A minibinder against a corrinoid-binding protein

The starting design is a three-helix, 65-residue minibinder set against the corrinoid ABC transporter substrate-binding protein of Moorella thermoacetica.

Target sequence: MNKSNEANALVSYWDDWLKTIKERVSKIPEVKRKRVYYMLGAPLHTNDSAWWGQSLITAAGGLNVASEIGKGRDINIEQLLTWNPDVIIISSNDGRFIPVSEVKNNPQFKGLQAVKEDQLYQCPIGTFWWDRPSPEGILGNLWLAQTLYPENFRDVDLARETIKFYQAFYHYNLTEQDVQEFFHPGPLQ

Starting design: LNNPEANRLARRVFSPAVRRSRDRIYREYFGPSGEGDDDEDAIEVTEDVWREIVVRIATKMAEDR

The predicted pose of the binder on its target:
Amino acid sequence: MNKSNEANALVSYWDDWLKTIKERVSKIPEVKRKRVYYMLGAPLHTNDSAWWGQSLITAAGGLNVASEIGKGRDINIEQLLTWNPDVIIISSNDGRFIPVSEVKNNPQFKGLQAVKEDQLYQCPIGTFWWDRPSPEGILGNLWLAQTLYPENFRDVDLARETIKFYQAFYHYNLTEQDVQEFFHPGPLQ
Amino acid sequence: LNNPEANRLARRVFSPAVRRSRDRIYREYFGPSGEGDDDEDAIEVTEDVWREIVVRIATKMAEDR
């Protein structure tokens, strides 16, 4: 009985947050939607339309600038400058990623609006990367939506929600320090 | 995973049995790496696929308790 109830409770938690996110972002006019570029392990390596990041970006109400490249995953700097995304998300590829500071301090990228406006964000990592399927992955959806549209999610305390999630579903007591480290992973962690 | 901090936390949160099952599930969907990093034929991950993966892992967590 308790085994089935716990799995069902997690699915309900997922469904409730997904519904809330979709409802809030559906109200955002197309012209105001954030254009997002994912850096996967290296600055010019990104997700294509077949990678799960496409559905994550869409669910958070964003527009994946790389969706048009189909199956390709590597681009050149001229393409990135032409896209000129509003927001850059840095995540892992084969255990590698670059720190936000390396992107900010690289002269190649200074012309990007996301760099000028400090719209560079590291994908959080808990027991797995938050942009990949996992039981806690719904927190990654919430994080991305809040990152793209902070005014629409001002009521959400994600650190507190993360602590509650780990207690309720992982039976594990995170500290506030632990949660802050989720949002600032290092290159060799 | 190729991230030492995530692996360390996962060892504290999940039993060896749950971790083995999770890794097997990830390999089923994302190839030998379990992360989908080099798999050009990776499965499109729809909401239903996300849910399926989460349910399978959550079920193993519940069974382990």

The binder's first helix lies along target Ile125 to Thr127, Tyr170 and Tyr172. Its second meets target Phe128 and Pro133, and its third covers target Trp14 and Pro135. All structures and binding changes described here are computational predictions, not observations. Each mutant is made from, and compared with, the best design so far, called the parent sequence.

With p.Asn3His/p.Glu5Arg/p.Trp50Arg, predicted affinity rises. Binder His3 keeps target Ile125 and adds Trp129 and the Pro185 backbone, while binder Arg5 reaches target Glu181, an acid better suited to arginine than glutamate. Binder Arg50 trades some aromatic packing for hydrogen bonds to the backbone of target Trp52 and Asp131. Their contributions cannot be separated, and all three are carried forward.

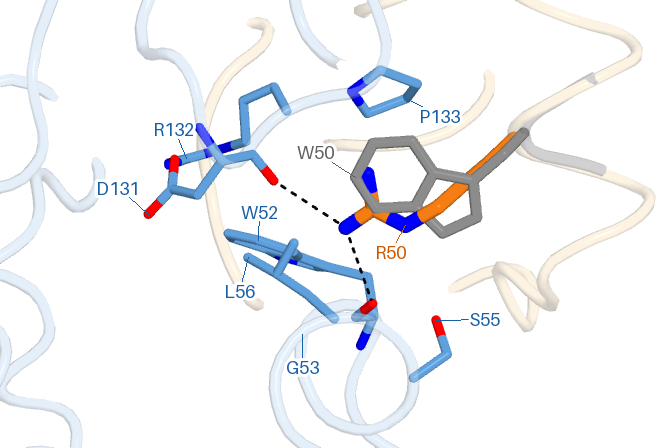
The p.Trp50Arg site, with the old side chain gray, the new one orange, and target residues including Trp52, Asp131 and Pro133 blue. Throughout, dashed lines are the polar contacts of just the one model drawn; some don't hold up in repeat predictions, and the text doesn't count them.

The mutant p.Asp23Ala/p.Phe30Leu/p.Met61Ile is predicted to bind better and becomes the parent sequence. Binder Leu30 leaves target Trp52 for Phe128 and Arg132 while keeping Pro133, perhaps fitting there better than a flat ring. Binder Ile61 retains target Tyr170 but loses Pro135, and binder position 23 makes no lasting contact either way.

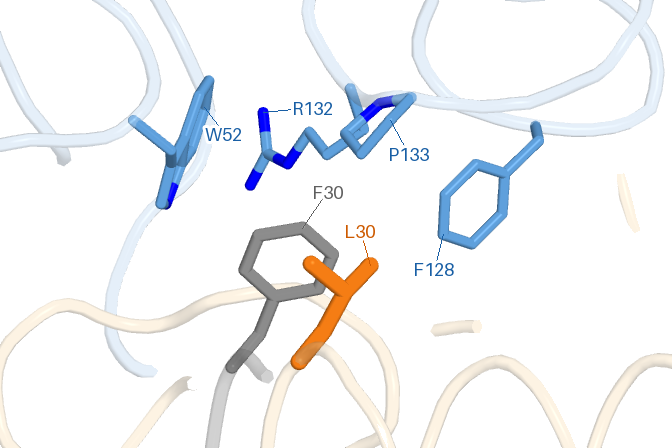
Replacement p.Phe30Leu among target Trp52, Phe128, Arg132 and Pro133.

For p.Arg20Glu/p.Ser33Thr/p.Asp37Gly, predicted binding is about the same, so the parent sequence stays. Binder positions 20 and 33 have little or no contact before or after. Binder Gly37 loses aspartate's hydrogen bond to the target Asp94 backbone, a bond that appears dispensable.

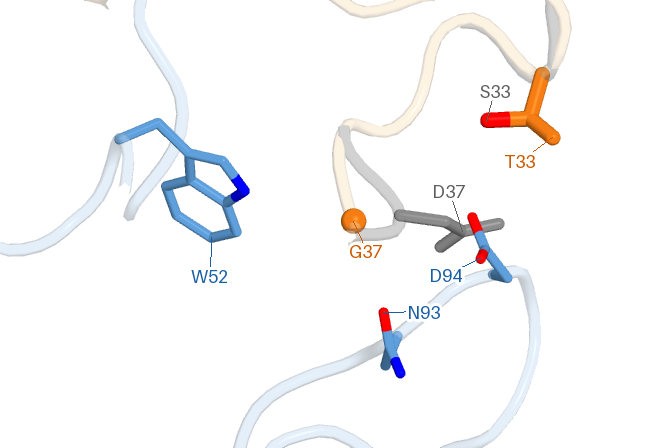
Replacements p.Ser33Thr/p.Asp37Gly near target Trp52, Asn93 and Asp94.

With p.Tyr26His/p.Asp37Gly/p.Glu40Pro, predicted affinity holds about level, and nothing is carried forward. Binder His26 preserves tyrosine's packing against target Phe128 and bonds to the Pro133 backbone, so a smaller ring seems sufficient. Binder Gly37 again loosens its contacts, and binder Pro40 gives up only a graze with target Lys71.

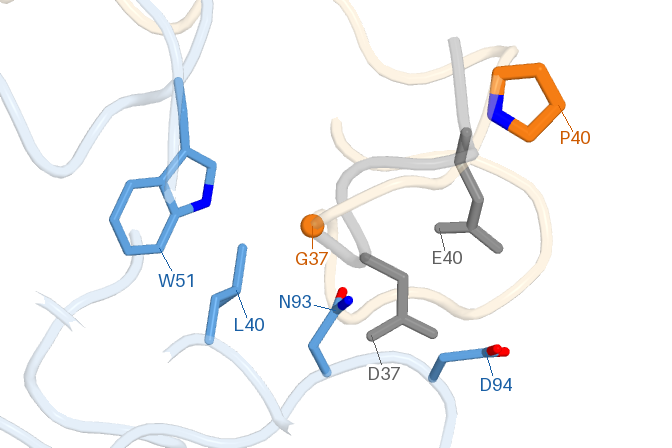
Replacements p.Asp37Gly/p.Glu40Pro with target Leu40, Trp51, Asn93 and Asp94.

The combination p.Arg12Lys/p.Tyr26His/p.Asp37Gly is predicted to bind about as well as the parent sequence, which is kept. Binder Lys12 still rests on target Tyr172 but lacks arginine's hydrogen bond to it and salt bridge to target Asp178, suggesting neither is essential. The other replacements behave much as before.

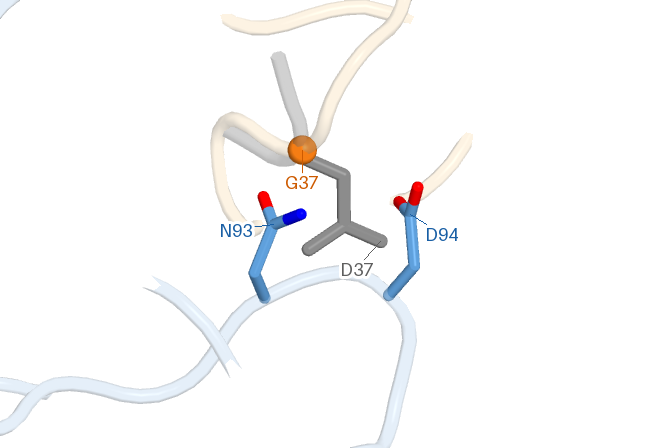
Replacement p.Asp37Gly beside target Asn93 and Asp94.

Introducing p.Arg5Leu/p.Tyr26Gln/p.Arg65His leaves predicted binding essentially unchanged, and the mutant is set aside. Binder Leu5 lets go of target Glu181, and binder His65 keeps target His171 but loses the Glu6 salt bridge. Such charge pairs may add little where water competes for them. Binder Gln26 contacts target Phe128 even without a ring.

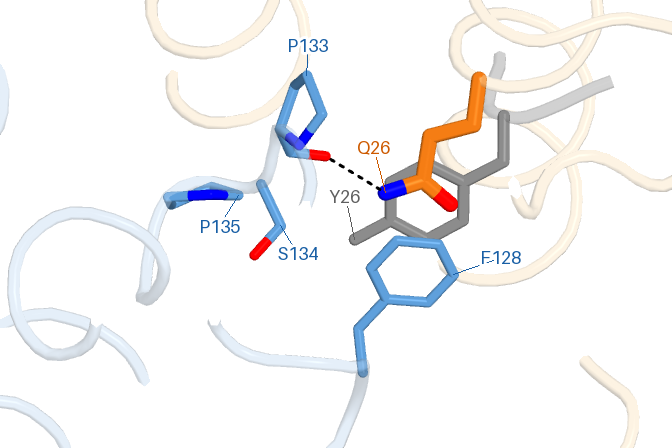
Replacement p.Tyr26Gln beside target Phe128 and Pro133 to Pro135.

With p.Arg5Lys/p.Arg22Tyr/p.Glu35Tyr, predicted affinity falls, so the parent sequence stands. Binder Tyr22 touches target Pro135 but forfeits arginine's hydrogen bonds to the backbone and side chain of target Thr127. Binder Tyr35 exchanges a hydrogen bond to target Trp129 for packing, and binder Lys5 loses target Glu181. Since the previous mutant tolerates that last loss, the tyrosines are likelier causes.

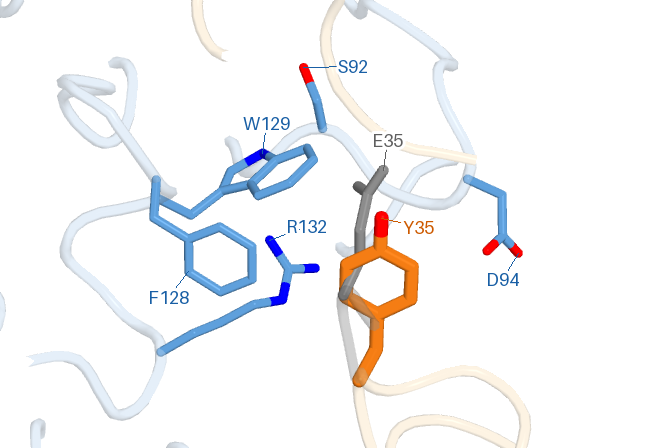
Replacement p.Glu35Tyr among target Asp94, Phe128, Trp129 and Arg132.

For p.Arg12Lys/p.Tyr26His/p.Ile61Met, predicted affinity hardly moves, and no replacement is kept. Binder Lys12 and His26 repeat their earlier contacts. Binder Met61 regains target Pro135 alongside Tyr170, suggesting that either methionine or isoleucine can fill this hydrophobic site.

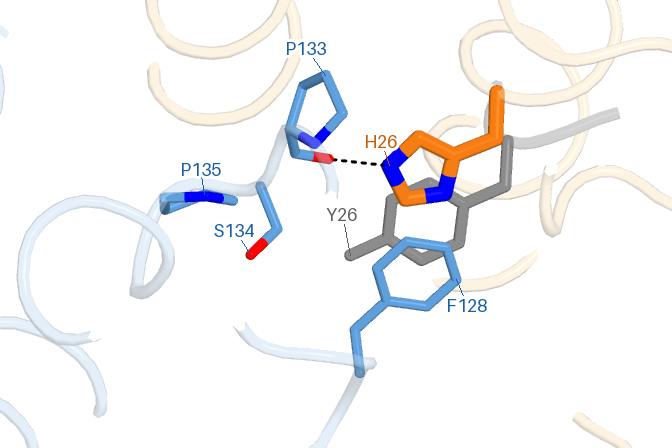
Replacement p.Tyr26His beside target Phe128 and Pro133 to Pro135.

The mutant p.Leu9Gln/p.Arg22Tyr/p.Asp38Pro is predicted to bind worse and is dropped. Target Thr127 loses both binder Arg22's hydrogen bonds and binder Leu9's packing, and polar glutamine now lies against target Phe182, plausibly a poorer match. Binder Pro38 finds target Trp51 and Arg73, but the whole binder shifts, obscuring individual effects.

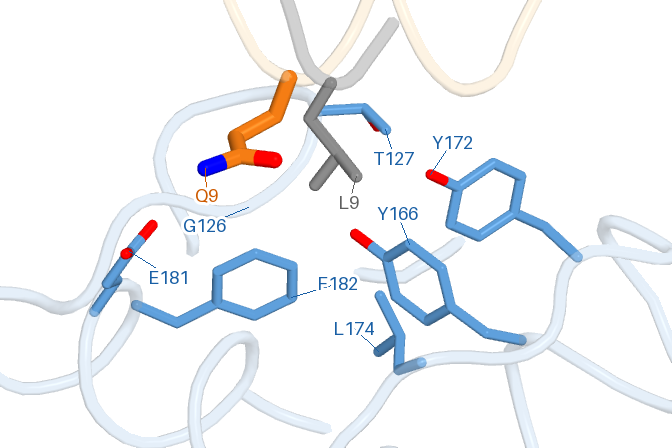
Replacement p.Leu9Gln among target Gly126, Thr127, Tyr172 and Phe182.

For p.Leu1Lys/p.Arg22Leu/p.Asp37Arg, predicted binding is weaker, and the parent sequence remains. Binder Lys1 loses target Phe128, and binder Leu22, whose side chain cannot form hydrogen bonds, leaves target Thr127. A new salt bridge from binder Arg37 to target Asp94 apparently does not compensate.

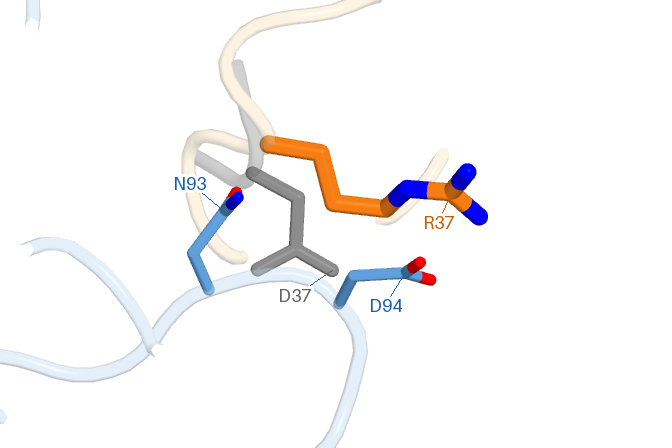
Replacement p.Asp37Arg beside target Asn93 and Asp94.

With p.Val54Tyr/p.Ile57Phe/p.Arg65Tyr, predicted affinity falls, and the mutant is discarded. Binder Tyr54 adds target Leu10 and Ser134 to valine's contacts, binder Phe57 stays on target Pro135, and binder Tyr65 loses polar bonds to target Glu6 and His171. The contacts offer no clear explanation, though rings may fit around target Pro135 less well than compact branched side chains.

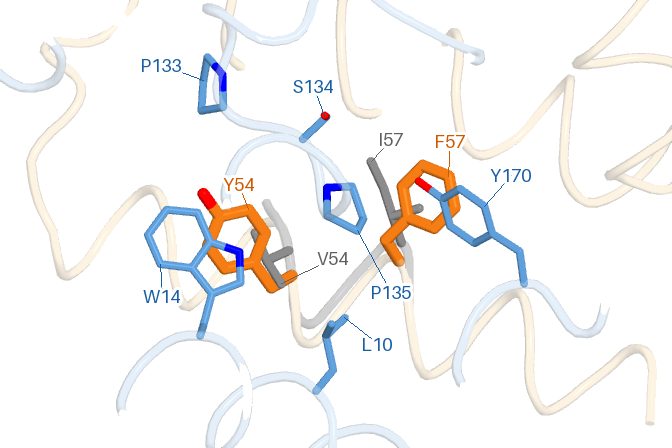
Replacements p.Val54Tyr/p.Ile57Phe against target Leu10, Trp14, Ser134 and Pro135.

The combination p.Arg5Tyr/p.Phe14Tyr/p.Ile57Val is predicted to bind far worse and goes no further. Binder Tyr5 exchanges its salt bridge with target Glu181 for a hydrogen bond to Asp178. Binder Tyr14 keeps phenylalanine's packing on target Thr127 and Tyr170 and bonds to both, while binder Val57 still touches target Pro135. These contacts do not explain so large a loss; burying a hydroxyl or shortening isoleucine may carry a cost.

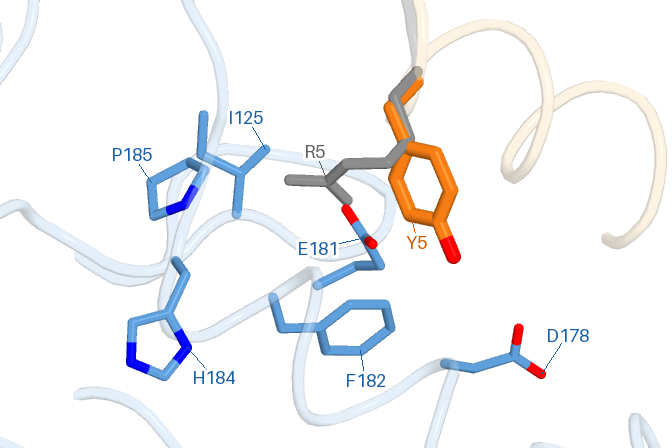
Replacement p.Arg5Tyr near target Asp178, Glu181 and Phe182.

After p.Arg12Trp/p.Gly36Tyr/p.Ile57Gln, predicted binding is weaker, and none is retained. Binder Trp12 lies on target Tyr172 without arginine's polar bonds, and binder Tyr36 adds packing on target Trp52. Binder Gln57 sets a polar amide against nonpolar target Pro135, a possible mismatch, though losing glycine's flexibility could also matter.

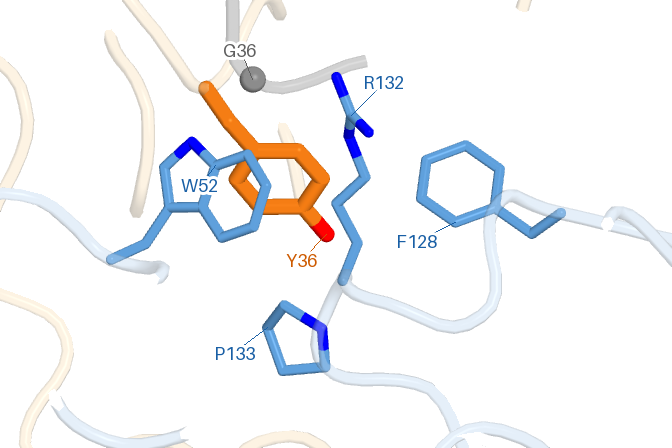
Replacement p.Gly36Tyr with target Trp52, Phe128, Arg132 and Pro133.

With p.Phe14Met/p.Arg22Tyr/p.Ile57Phe, predicted affinity falls sharply, leaving the parent sequence in place. Binder Met14 keeps target Thr127 but loses Tyr170, and binder Tyr22 has no lasting partner. Binder Phe57 spreads over target Pro133 to Pro135, yet this wider contact seemingly cannot offset the lost aromatic packing and hydrogen bonds.

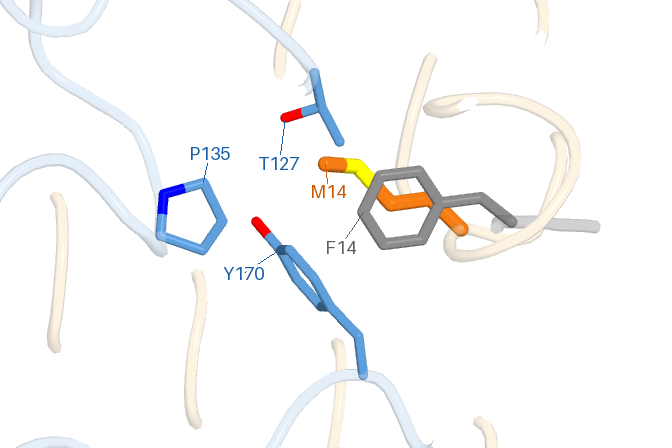
Replacement p.Phe14Met among target Thr127, Pro135 and Tyr170.

The mutant p.Leu1Met/p.Arg12Trp/p.Arg51Trp is predicted to bind much worse and is rejected. It cannot be placed reliably on the target, so its contacts are unknown. In the parent sequence, binder Leu1 touches target Phe128, and the two arginines pair with target Asp178 and Asp15. Replacing both charges with bulky rings may contribute to the loss.

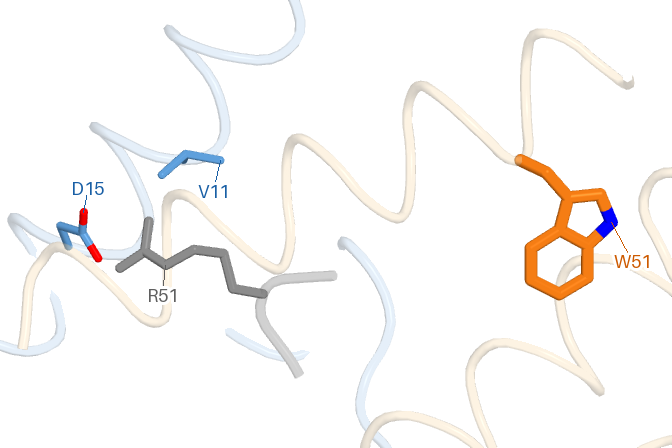
Replacement p.Arg51Trp near target Val11 and Asp15, with the mutant laid onto the parent sequence's pose.

For p.Ala6Val/p.Tyr26Asp/p.Asp37Glu, predicted binding is weaker, so the parent sequence is kept. Binder Val6 adds contact with target Thr127, but binder Asp26 only grazes target Phe128, which tyrosine, histidine and glutamine all cover. Binder Glu37 bonds to target His45 yet, along with binder Glu35, comes close to target Asp94, where like charges probably repel.

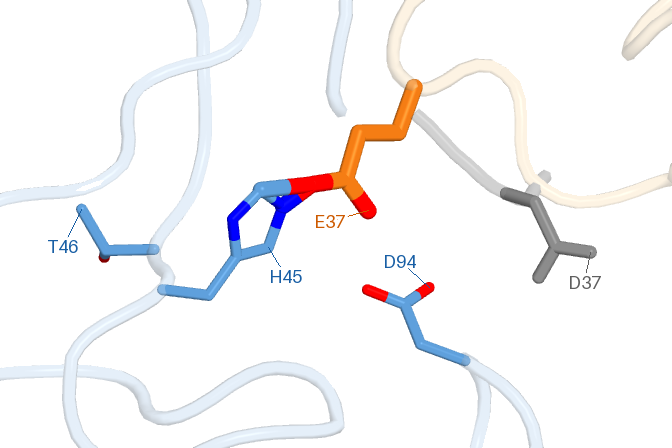
Replacement p.Asp37Glu near target His45, Thr46 and Asp94, with the old binder laid onto the new pose.

With p.His3Asn/p.Val45Ile/p.Arg65Lys, predicted affinity is about unchanged, and the mutant is not adopted. Binder Asn3 retains only target Ile125, so histidine's extra contacts appear optional here. Binder Ile45 covers target Trp52 and Pro133 as valine does, and binder Lys65 rests on target His171 without arginine's polar bonds.

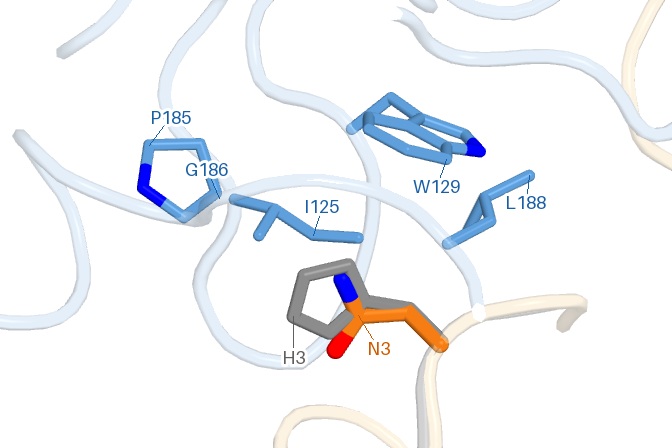
Replacement p.His3Asn among target Ile125, Trp129, Pro185 and Leu188.

The combination p.Leu1His/p.His3Asn/p.Phe14Thr is predicted to bind worse and is set aside. Binder His1 keeps target Phe128 and bonds to the Thr127 backbone, and binder Asn3 behaves as before. The small binder Thr14 loses phenylalanine's packing on target Thr127 and Tyr170, making it the likeliest cause.

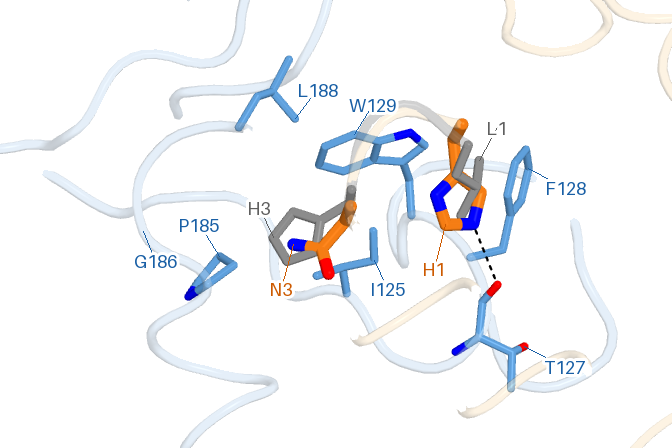
Replacements p.Leu1His/p.His3Asn near target Ile125, Thr127, Phe128 and Trp129.

The best design overall carries p.Asn3His/p.Glu5Arg/p.Asp23Ala/p.Phe30Leu/p.Trp50Arg/p.Met61Ile. It is predicted to bind better than the starting design, with a confidently modelled interface.

Final design: LNHPRANRLARRVFSPAVRRSRARIYREYLGPSGEGDDDEDAIEVTEDVRREIVVRIATKIAEDR

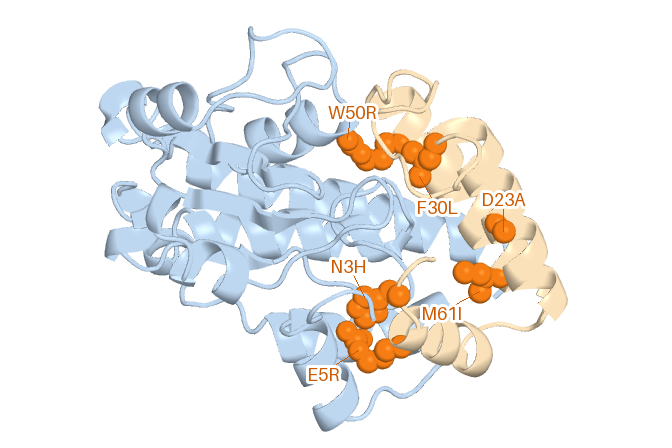
The whole final complex, with the target pale blue, the binder pale orange, and side chains that differ from the start as orange spheres.

The predictions favor a binder that holds target Thr127, Tyr170 and the stretch from Phe128 to Pro135. They point to arginine at binder position 22 for hydrogen bonds to target Thr127, phenylalanine at 14 against target Thr127 and Tyr170, and isoleucine at 57 on target Pro135. Every mutant altering one of these has weaker predicted binding, although none alters it alone. Branched hydrophobic side chains at binder positions 9, 30 and 54 complete the favored packing, and position 26 accepts tyrosine, histidine or glutamine against target Phe128. Binder positions 3, 5, 45, 61 and 65 allow some variation, as do 12 with lysine and 37 with glycine. The predictions argue against adding bulky rings along the third helix, placing aspartate beside target Phe128, or crowding acidic side chains against target Asp94.